User: The target is a bacterial copper ion binding protein.

Target sequence: MFKLNIEGMSCQHCVNTVTKILESMGNLKNIKVSLEDKAAYFEADKGGDFELIKAKVEEKGYKVTGWEEK

Starting nanobody, numbered sequentially: QVQLVESGGGLAKPGGSLRLSCVATGTIGRINIMGWYRQAPGKDRELVAEIDSDGTTDYADSVKGRFTISRDDAKNAVYLQMSDLKSEDTAVYYCNILDERREEPGFTVYSYWGQGTRVTVSS

Predicted complex (target, then binder):
Amino acid sequence: MFKLNIEGMSCQHCVNTVTKILESMGNLKNIKVSLEDKAAYFEADKGGDFELIKAKVEEKGYKVTGWEEK
Amino acid sequence: QVQLVESGGGLAKPGGSLRLSCVATGTIGRINIMGWYRQAPGKDRELVAEIDSDGTTDYADSVKGRFTISRDDAKNAVYLQMSDLKSEDTAVYYCNILDERREEPGFTVYSYWGQGTRVTVSS
Repeated sequence: MFKLNIEGMSCQHCVNTVTKILESMGNLKNIKVSLEDKAAYFEADKGGDFELIKAKVEEKGYKVTGWEEK
Repeated sequence: QVQLVESGGGLAKPGGSLRLSCVATGTIGRINIMGWYRQAPGKDRELVAEIDSDGTTDYADSVKGRFTISRDDAKNAVYLQMSDLKSEDTAVYYCNILDERREEPGFTVYSYWGQGTRVTVSS
């Protein structure tokens, strides 16, 4: 399981947008995005393409401050 | 926990029609976005159509004018009416929903997928 730390999600629309971005990667499972945690959670079989994920999320105006495996 | 069950797939001839259905059951919060994706052999999964809670729709260019998405919130269901089917529409079609959960003070979106229904278009 991975946790992606995201700044700038201030509303429900932001959370849905980030969720759609993560689904667009095509290889992430069990995606959930929490406004309170300022984070997205998911599983990735190959450890994910975090630089691409970061780029897509930041293109929409959010900031990815880090990620960690849990 | 949420389960999505797709139905309505099958064999069609070019120019024919099929109607796909997807029903969500289980512990559902509030479904914001419902959609259909498809994956053809040897290709990546692609968005076909989606509809939000306001009824706003978005379609892939390849299906505009031929496919229509609709939703029935009383049944937690989403439908895809496919008309003027072509061989390039052959794929496994997957239902997806984004379910919103409000747990004071938190807000979380969960993404769920169905197992898929096969559509085959051939002469």

Every structure and binding outcome here is a computed prediction, not a measurement.

Binder Pro105, in CDR3, grazes target Glu36. Is Pro105Ser harmful or helpful to the complex?

Expert: Helpful, by prediction, so this variant becomes the incumbent. Serine also only grazes Glu36, leaving the gain unexplained by contacts.

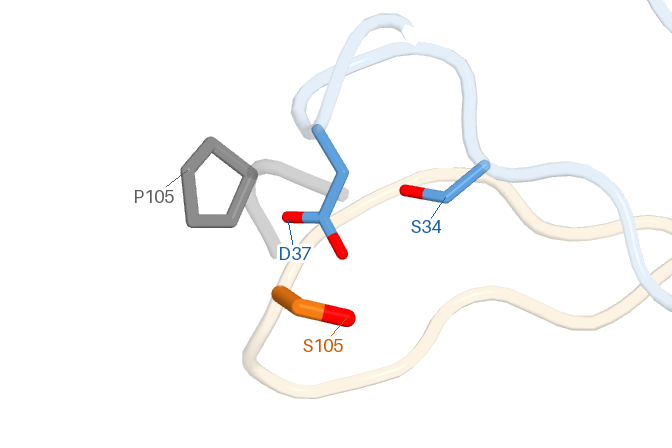
Pro105Ser near target Ser34 and Asp37, with the old binder overlaid on the new pose: old side chain gray, new orange, target residues blue. Here and below, any dashes link polar atoms that lie close in one sampled model; only those that persist from model to model count as bonds in the text.

User: In CDR3, Leu98 rests against target Thr19 and Lys20, and Gly106 brushes Glu36. Does Leu98Tyr with Gly106Phe strengthen, weaken or preserve binding?

Expert: Weakens it greatly, by this estimate. No reliable pose emerges; either new ring might crowd the interface.

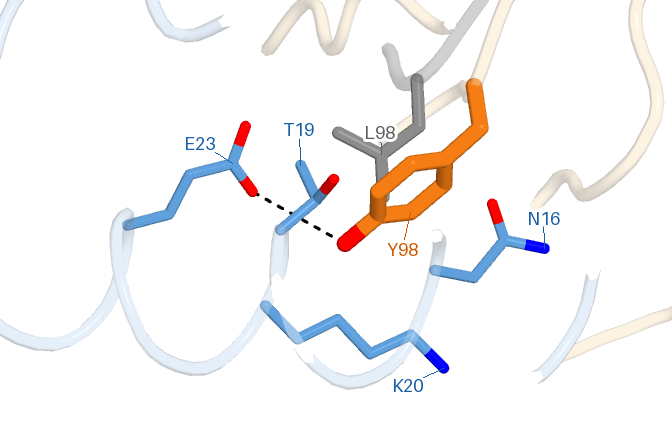
Leu98Tyr beside target Asn16, Thr19, Lys20 and Glu23.

User: CDR2's Asp52 has no lasting target contact, while CDR3's Thr108 lies against target Lys32 and Ser34. With Asp52Glu and Thr108Ala, is binding stronger or weaker?

Expert: Stronger, as modelled, and both substitutions carry forward. Glu52 only skims target Lys20. Ala108 still touches Lys32, which gains a salt bridge from binder Glu103 and a hydrogen bond from Tyr110. The smaller alanine may make room for these, though neither substitution is isolated.

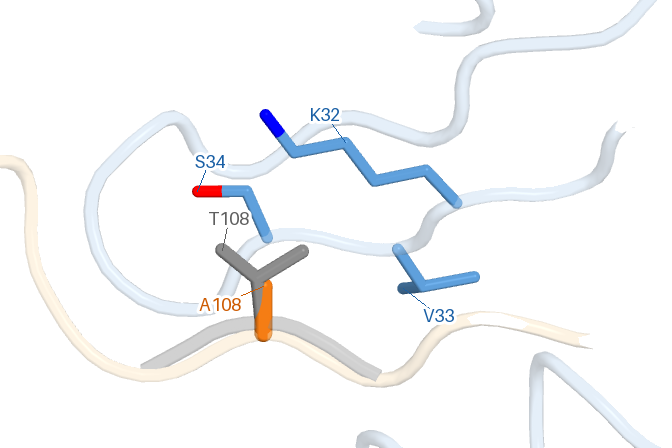
Thr108Ala beside target Lys32, Val33 and Ser34.

User: CDR3's Phe107 nestles against target Gln12, Val15 and Leu35, with backbone bonds to Leu35 and Glu36. Tyr110 leans on and hydrogen-bonds to Lys32. Do Phe107Trp and Tyr110Trp make a stronger partner than the incumbent?

Expert: No, a far weaker one is predicted, with no dependable pose. Tryptophan could be too large at either site, and it lacks tyrosine's hydroxyl.

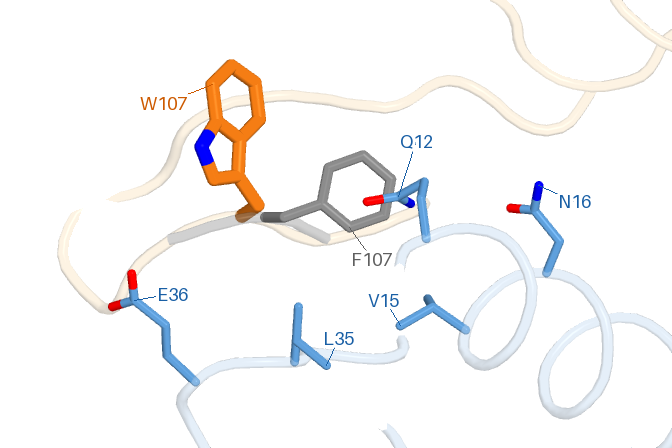
Phe107Trp beside target Gln12, Val15, Asn16, Leu35 and Glu36.

User: Binder Glu103 forms a salt bridge with target Lys32, which Ala108 also touches. In which direction do Glu103Gln and Ala108Thr push binding?

Expert: Sharply downward, in the prediction. Gln103 holds no steady contact, Thr108 meets Lys32 and Ser34, and Tyr110 loses its hydrogen bond, although binder Arg102 gains one to target Gln12. Lost charge, added bulk or both probably unsettle the contacts around Lys32.

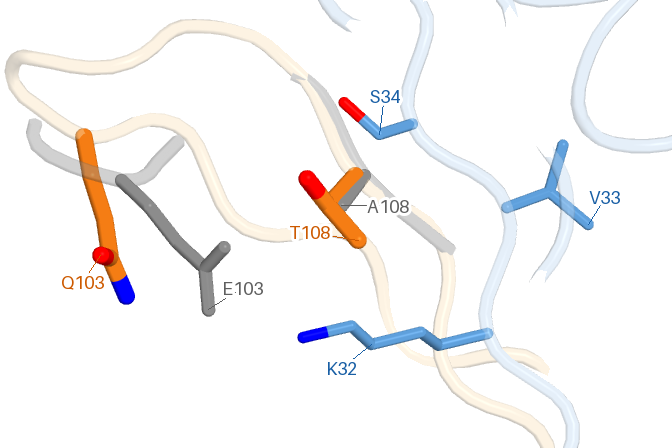
Ala108Thr and Glu103Gln, with target Lys32, Val33 and Ser34.

User: Binder Tyr110 holds target Lys32. Its neighbor Ser111 touches and hydrogen-bonds to target Glu23 and pairs backbones with Ile31. Are Tyr110His and Ser111Tyr harmful or helpful?

Expert: Very harmful, the prediction suggests, and the pose is uncertain. Histidine may fall short of Lys32, or tyrosine may overfill serine's place.

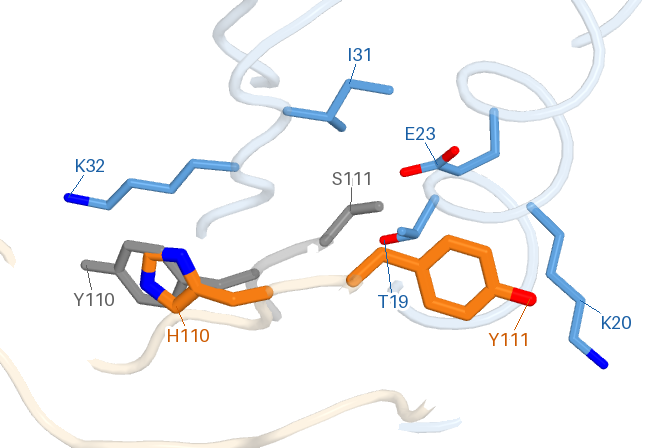
Ser111Tyr and Tyr110His, with target Thr19, Lys20, Glu23, Ile31 and Lys32.

User: The binder's Asn32, in CDR1, touches and hydrogen-bonds to target Asn16. CDR2's Glu50 makes a salt bridge with target Lys20. Do Asn32Ser and Glu50Asp help or harm the complex?

Expert: They are predicted to help, and both join the incumbent. The shorter side chains keep the hydrogen bond and salt bridge. Binder Asp58 adds a second bridge to Lys20 as Ile33 loses touch with it. That extra charge pairing may explain the gain, but neither substitution can take sole credit.

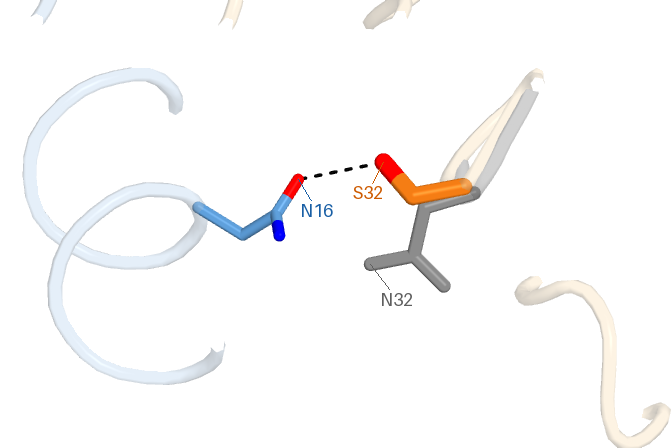
Asn32Ser beside target Asn16.

User: In CDR3, Arg102 and Gly106 lightly touch target Gln12 and Glu36, respectively. What is your estimate for Arg102Asp with Gly106Met?

Expert: They weaken binding, by this estimate. Asp102 still skims Gln12, Met106 settles against Glu36, and Ala108 reaches target Ser34. However, Glu103 loses its bridge to Lys32, which may outweigh the added packing.

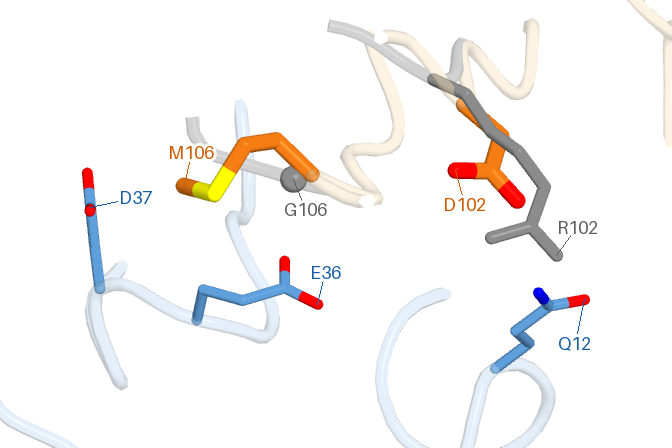
Gly106Met and Arg102Asp, with target Gln12, Glu36 and Asp37.

User: CDR3's Val109 sits against target Val15, Asn16 and Thr19 and pairs backbones with Val33. Stronger or weaker for Val109Trp?

Expert: Much weaker, as computed. Tryptophan keeps the backbone bond and Val15 contact but trades Asn16 and Thr19 for Leu35. New contacts form elsewhere with target Gln12 and Glu23, yet binder Phe107 leaves Gln12 and Val15, and Glu100 releases Asn16. The large ring seems to displace its neighbors.

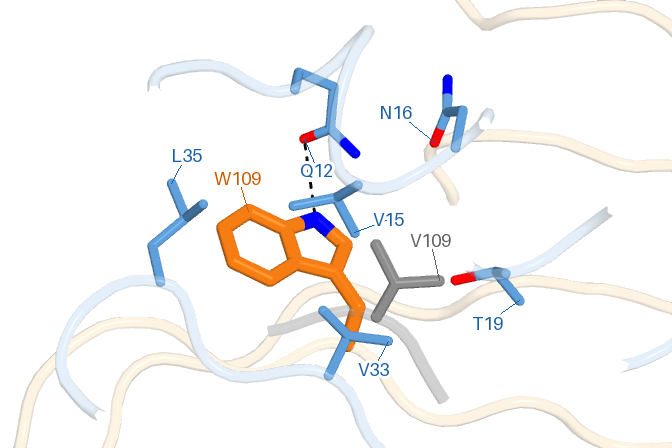
Val109Trp among target Gln12, Val15, Asn16, Thr19, Val33 and Leu35.

User: Binder Ser105 brushes target Glu36, and Ser111 bonds to Glu23 and Ile31. Would Ser105Asn with Ser111Gln give the target a stronger partner?

Expert: No, a much weaker one is expected, without a trustworthy pose. Lengthening the closely engaged Ser111 is the likelier cause, though the pair cannot be separated.

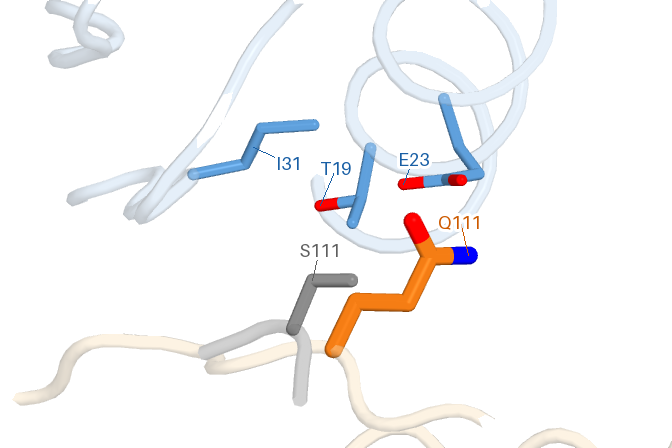
Ser111Gln beside target Thr19, Glu23 and Ile31.

User: Binder Ala108 lies against target Lys32. Which way does Ala108Leu move binding?

Expert: Steeply downward, by prediction. Leucine touches Lys32 and Ser34, but Glu103 and Tyr110 both lose their bonds to Lys32. Those bonds are also absent with threonine here, suggesting that they need a small residue at 108.

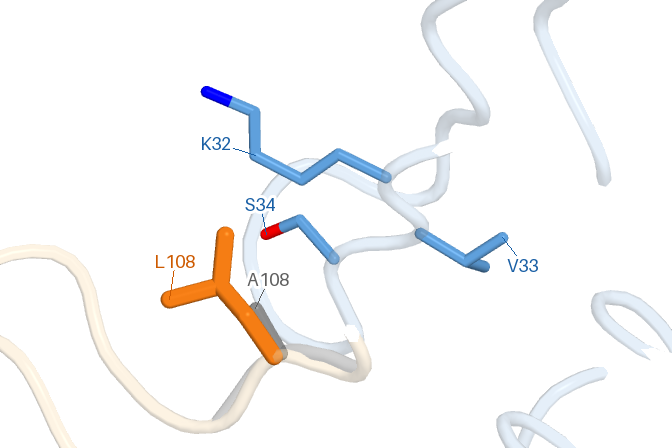
Ala108Leu beside target Lys32, Val33 and Ser34.

User: CDR3's Glu100 hydrogen-bonds to target Asn16. Is Glu100Tyr harmful or helpful?

Expert: Very harmful, as modelled. Tyrosine gives up that bond and lies against target Gln12. Despite new contacts elsewhere, Phe107 loses Gln12 and Val15, and Asp58 loses Lys20. The ring may compete for Phe107's space.

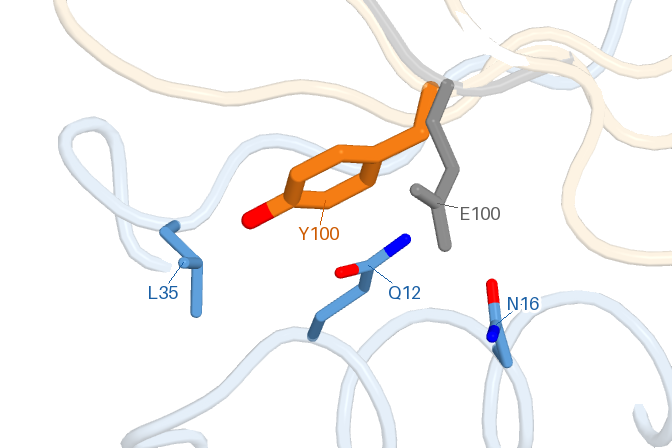
Glu100Tyr near target Gln12, Asn16 and Leu35.

User: Binder Ser105 makes only glancing contact with target Glu36. Does Ser105Thr help or harm the complex?

Expert: Neither; the prediction is roughly neutral, so serine stays. Threonine touches Glu36 just as lightly, and its extra methyl probably has little to meet.

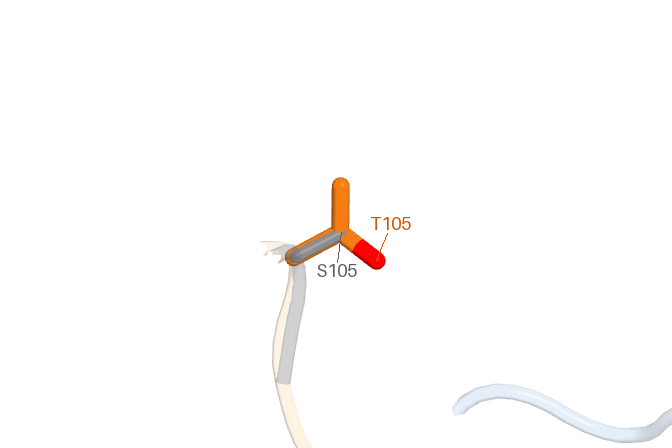
Ser105Thr, with no target residue near enough to draw.

User: Binder Glu100 bonds to target Asn16, and Gly106 skims Glu36. Does Glu100Tyr with Gly106Tyr strengthen, weaken or preserve binding?

Expert: Weakens it severely, by this estimate, and no convincing pose forms. Glu100Tyr alone already fares poorly, so this says little about Gly106Tyr beyond its failure to compensate.

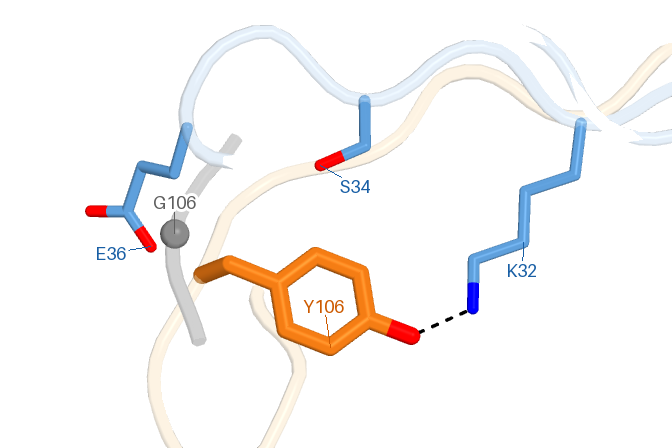
Gly106Tyr near target Lys32, Ser34 and Glu36.

User: Binder Asp50 pairs with target Lys20, while Ser111 bonds to Glu23 and the Ile31 backbone. Is the Asp50Thr, Ser111Leu variant stronger or weaker?

Expert: Far weaker, in the prediction. Thr50 has no stable contact. Leu111 keeps the backbone bond and presses against Glu23 and Ile31, but loses serine's hydrogen bond. Binder Tyr37 and Asn96 now bond to Glu23, yet the salt bridges from Asp58 to Lys20 and framework Arg45 to Glu23 vanish. The lost charge pairs plausibly matter, though either substitution could be responsible.

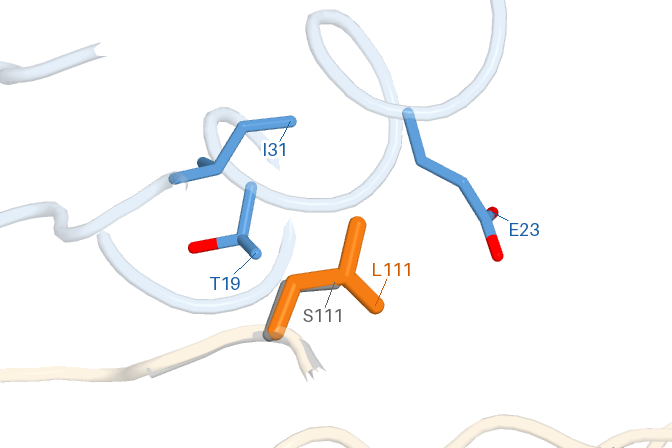
Ser111Leu beside target Thr19, Glu23 and Ile31.

User: Binder Phe107 covers target Gln12, Val15 and Leu35. Does Phe107Met make a stronger partner than the incumbent?

Expert: No, a far weaker one is predicted. Methionine keeps the backbone bonds to Leu35 and Glu36 but loses all that packing, and Val109 slips from target Asn16. New contacts from binder Ile33 and Glu100 do not compensate. The flat ring probably fills this patch better than a flexible chain.

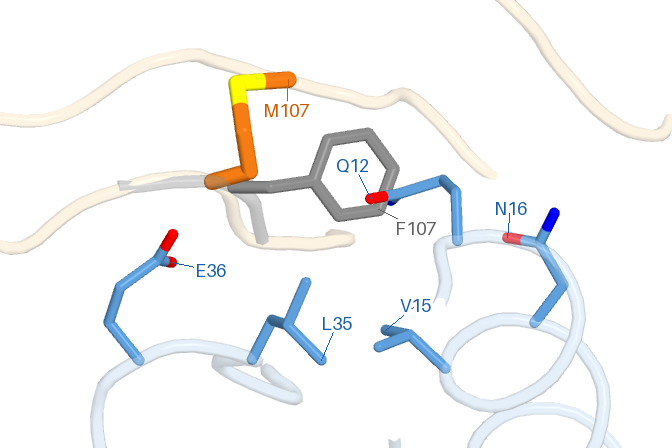
Phe107Met beside target Gln12, Val15, Asn16, Leu35 and Glu36.

User: Which design is best overall, and what does this target want?

Expert: The best carries Asn32Ser, Glu50Asp, Asp52Glu, Pro105Ser and Thr108Ala, with a confidently modelled interface and far better predicted binding than the start.

Final sequence: QVQLVESGGGLAKPGGSLRLSCVATGTIGRISIMGWYRQAPGKDRELVADIESDGTTDYADSVKGRFTISRDDAKNAVYLQMSDLKSEDTAVYYCNILDERREESGFAVYSYWGQGTRVTVSS

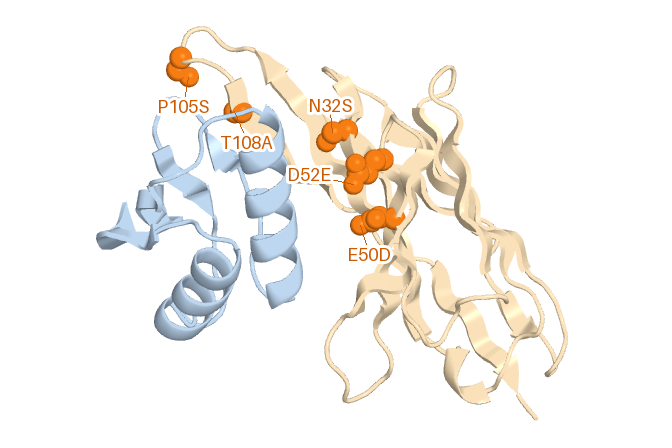
The final complex, target pale blue and binder pale orange, with side chains changed from the start as orange spheres.

The predictions favor a CDR3 whose residues 107, 109 and 111 pair backbones with target Leu35, Val33 and Ile31. Along it, they favor phenylalanine at 107 and compact valine at 109 against the target's helix, with small alanine at 108 and polar serine at 111. Binder Leu98 adds packing on target Thr19 and Lys20.

Around this core, they favor complementary charges and hydrogen bonds. Target Lys20 takes binder Asp50 and Asp58; Lys32 takes Glu103 and Tyr110; Glu23 takes Arg45, Ser111 and Trp113; and Asn16 takes Ser32 and Glu100. Binder position 105 accepts serine or threonine.

They disfavor bulky replacements at binder positions 100, 108 and 109, and methionine at 107. Variants that enlarge Ser111 or give up salt bridges to the target's lysines also fare poorly, though always with other changes alongside.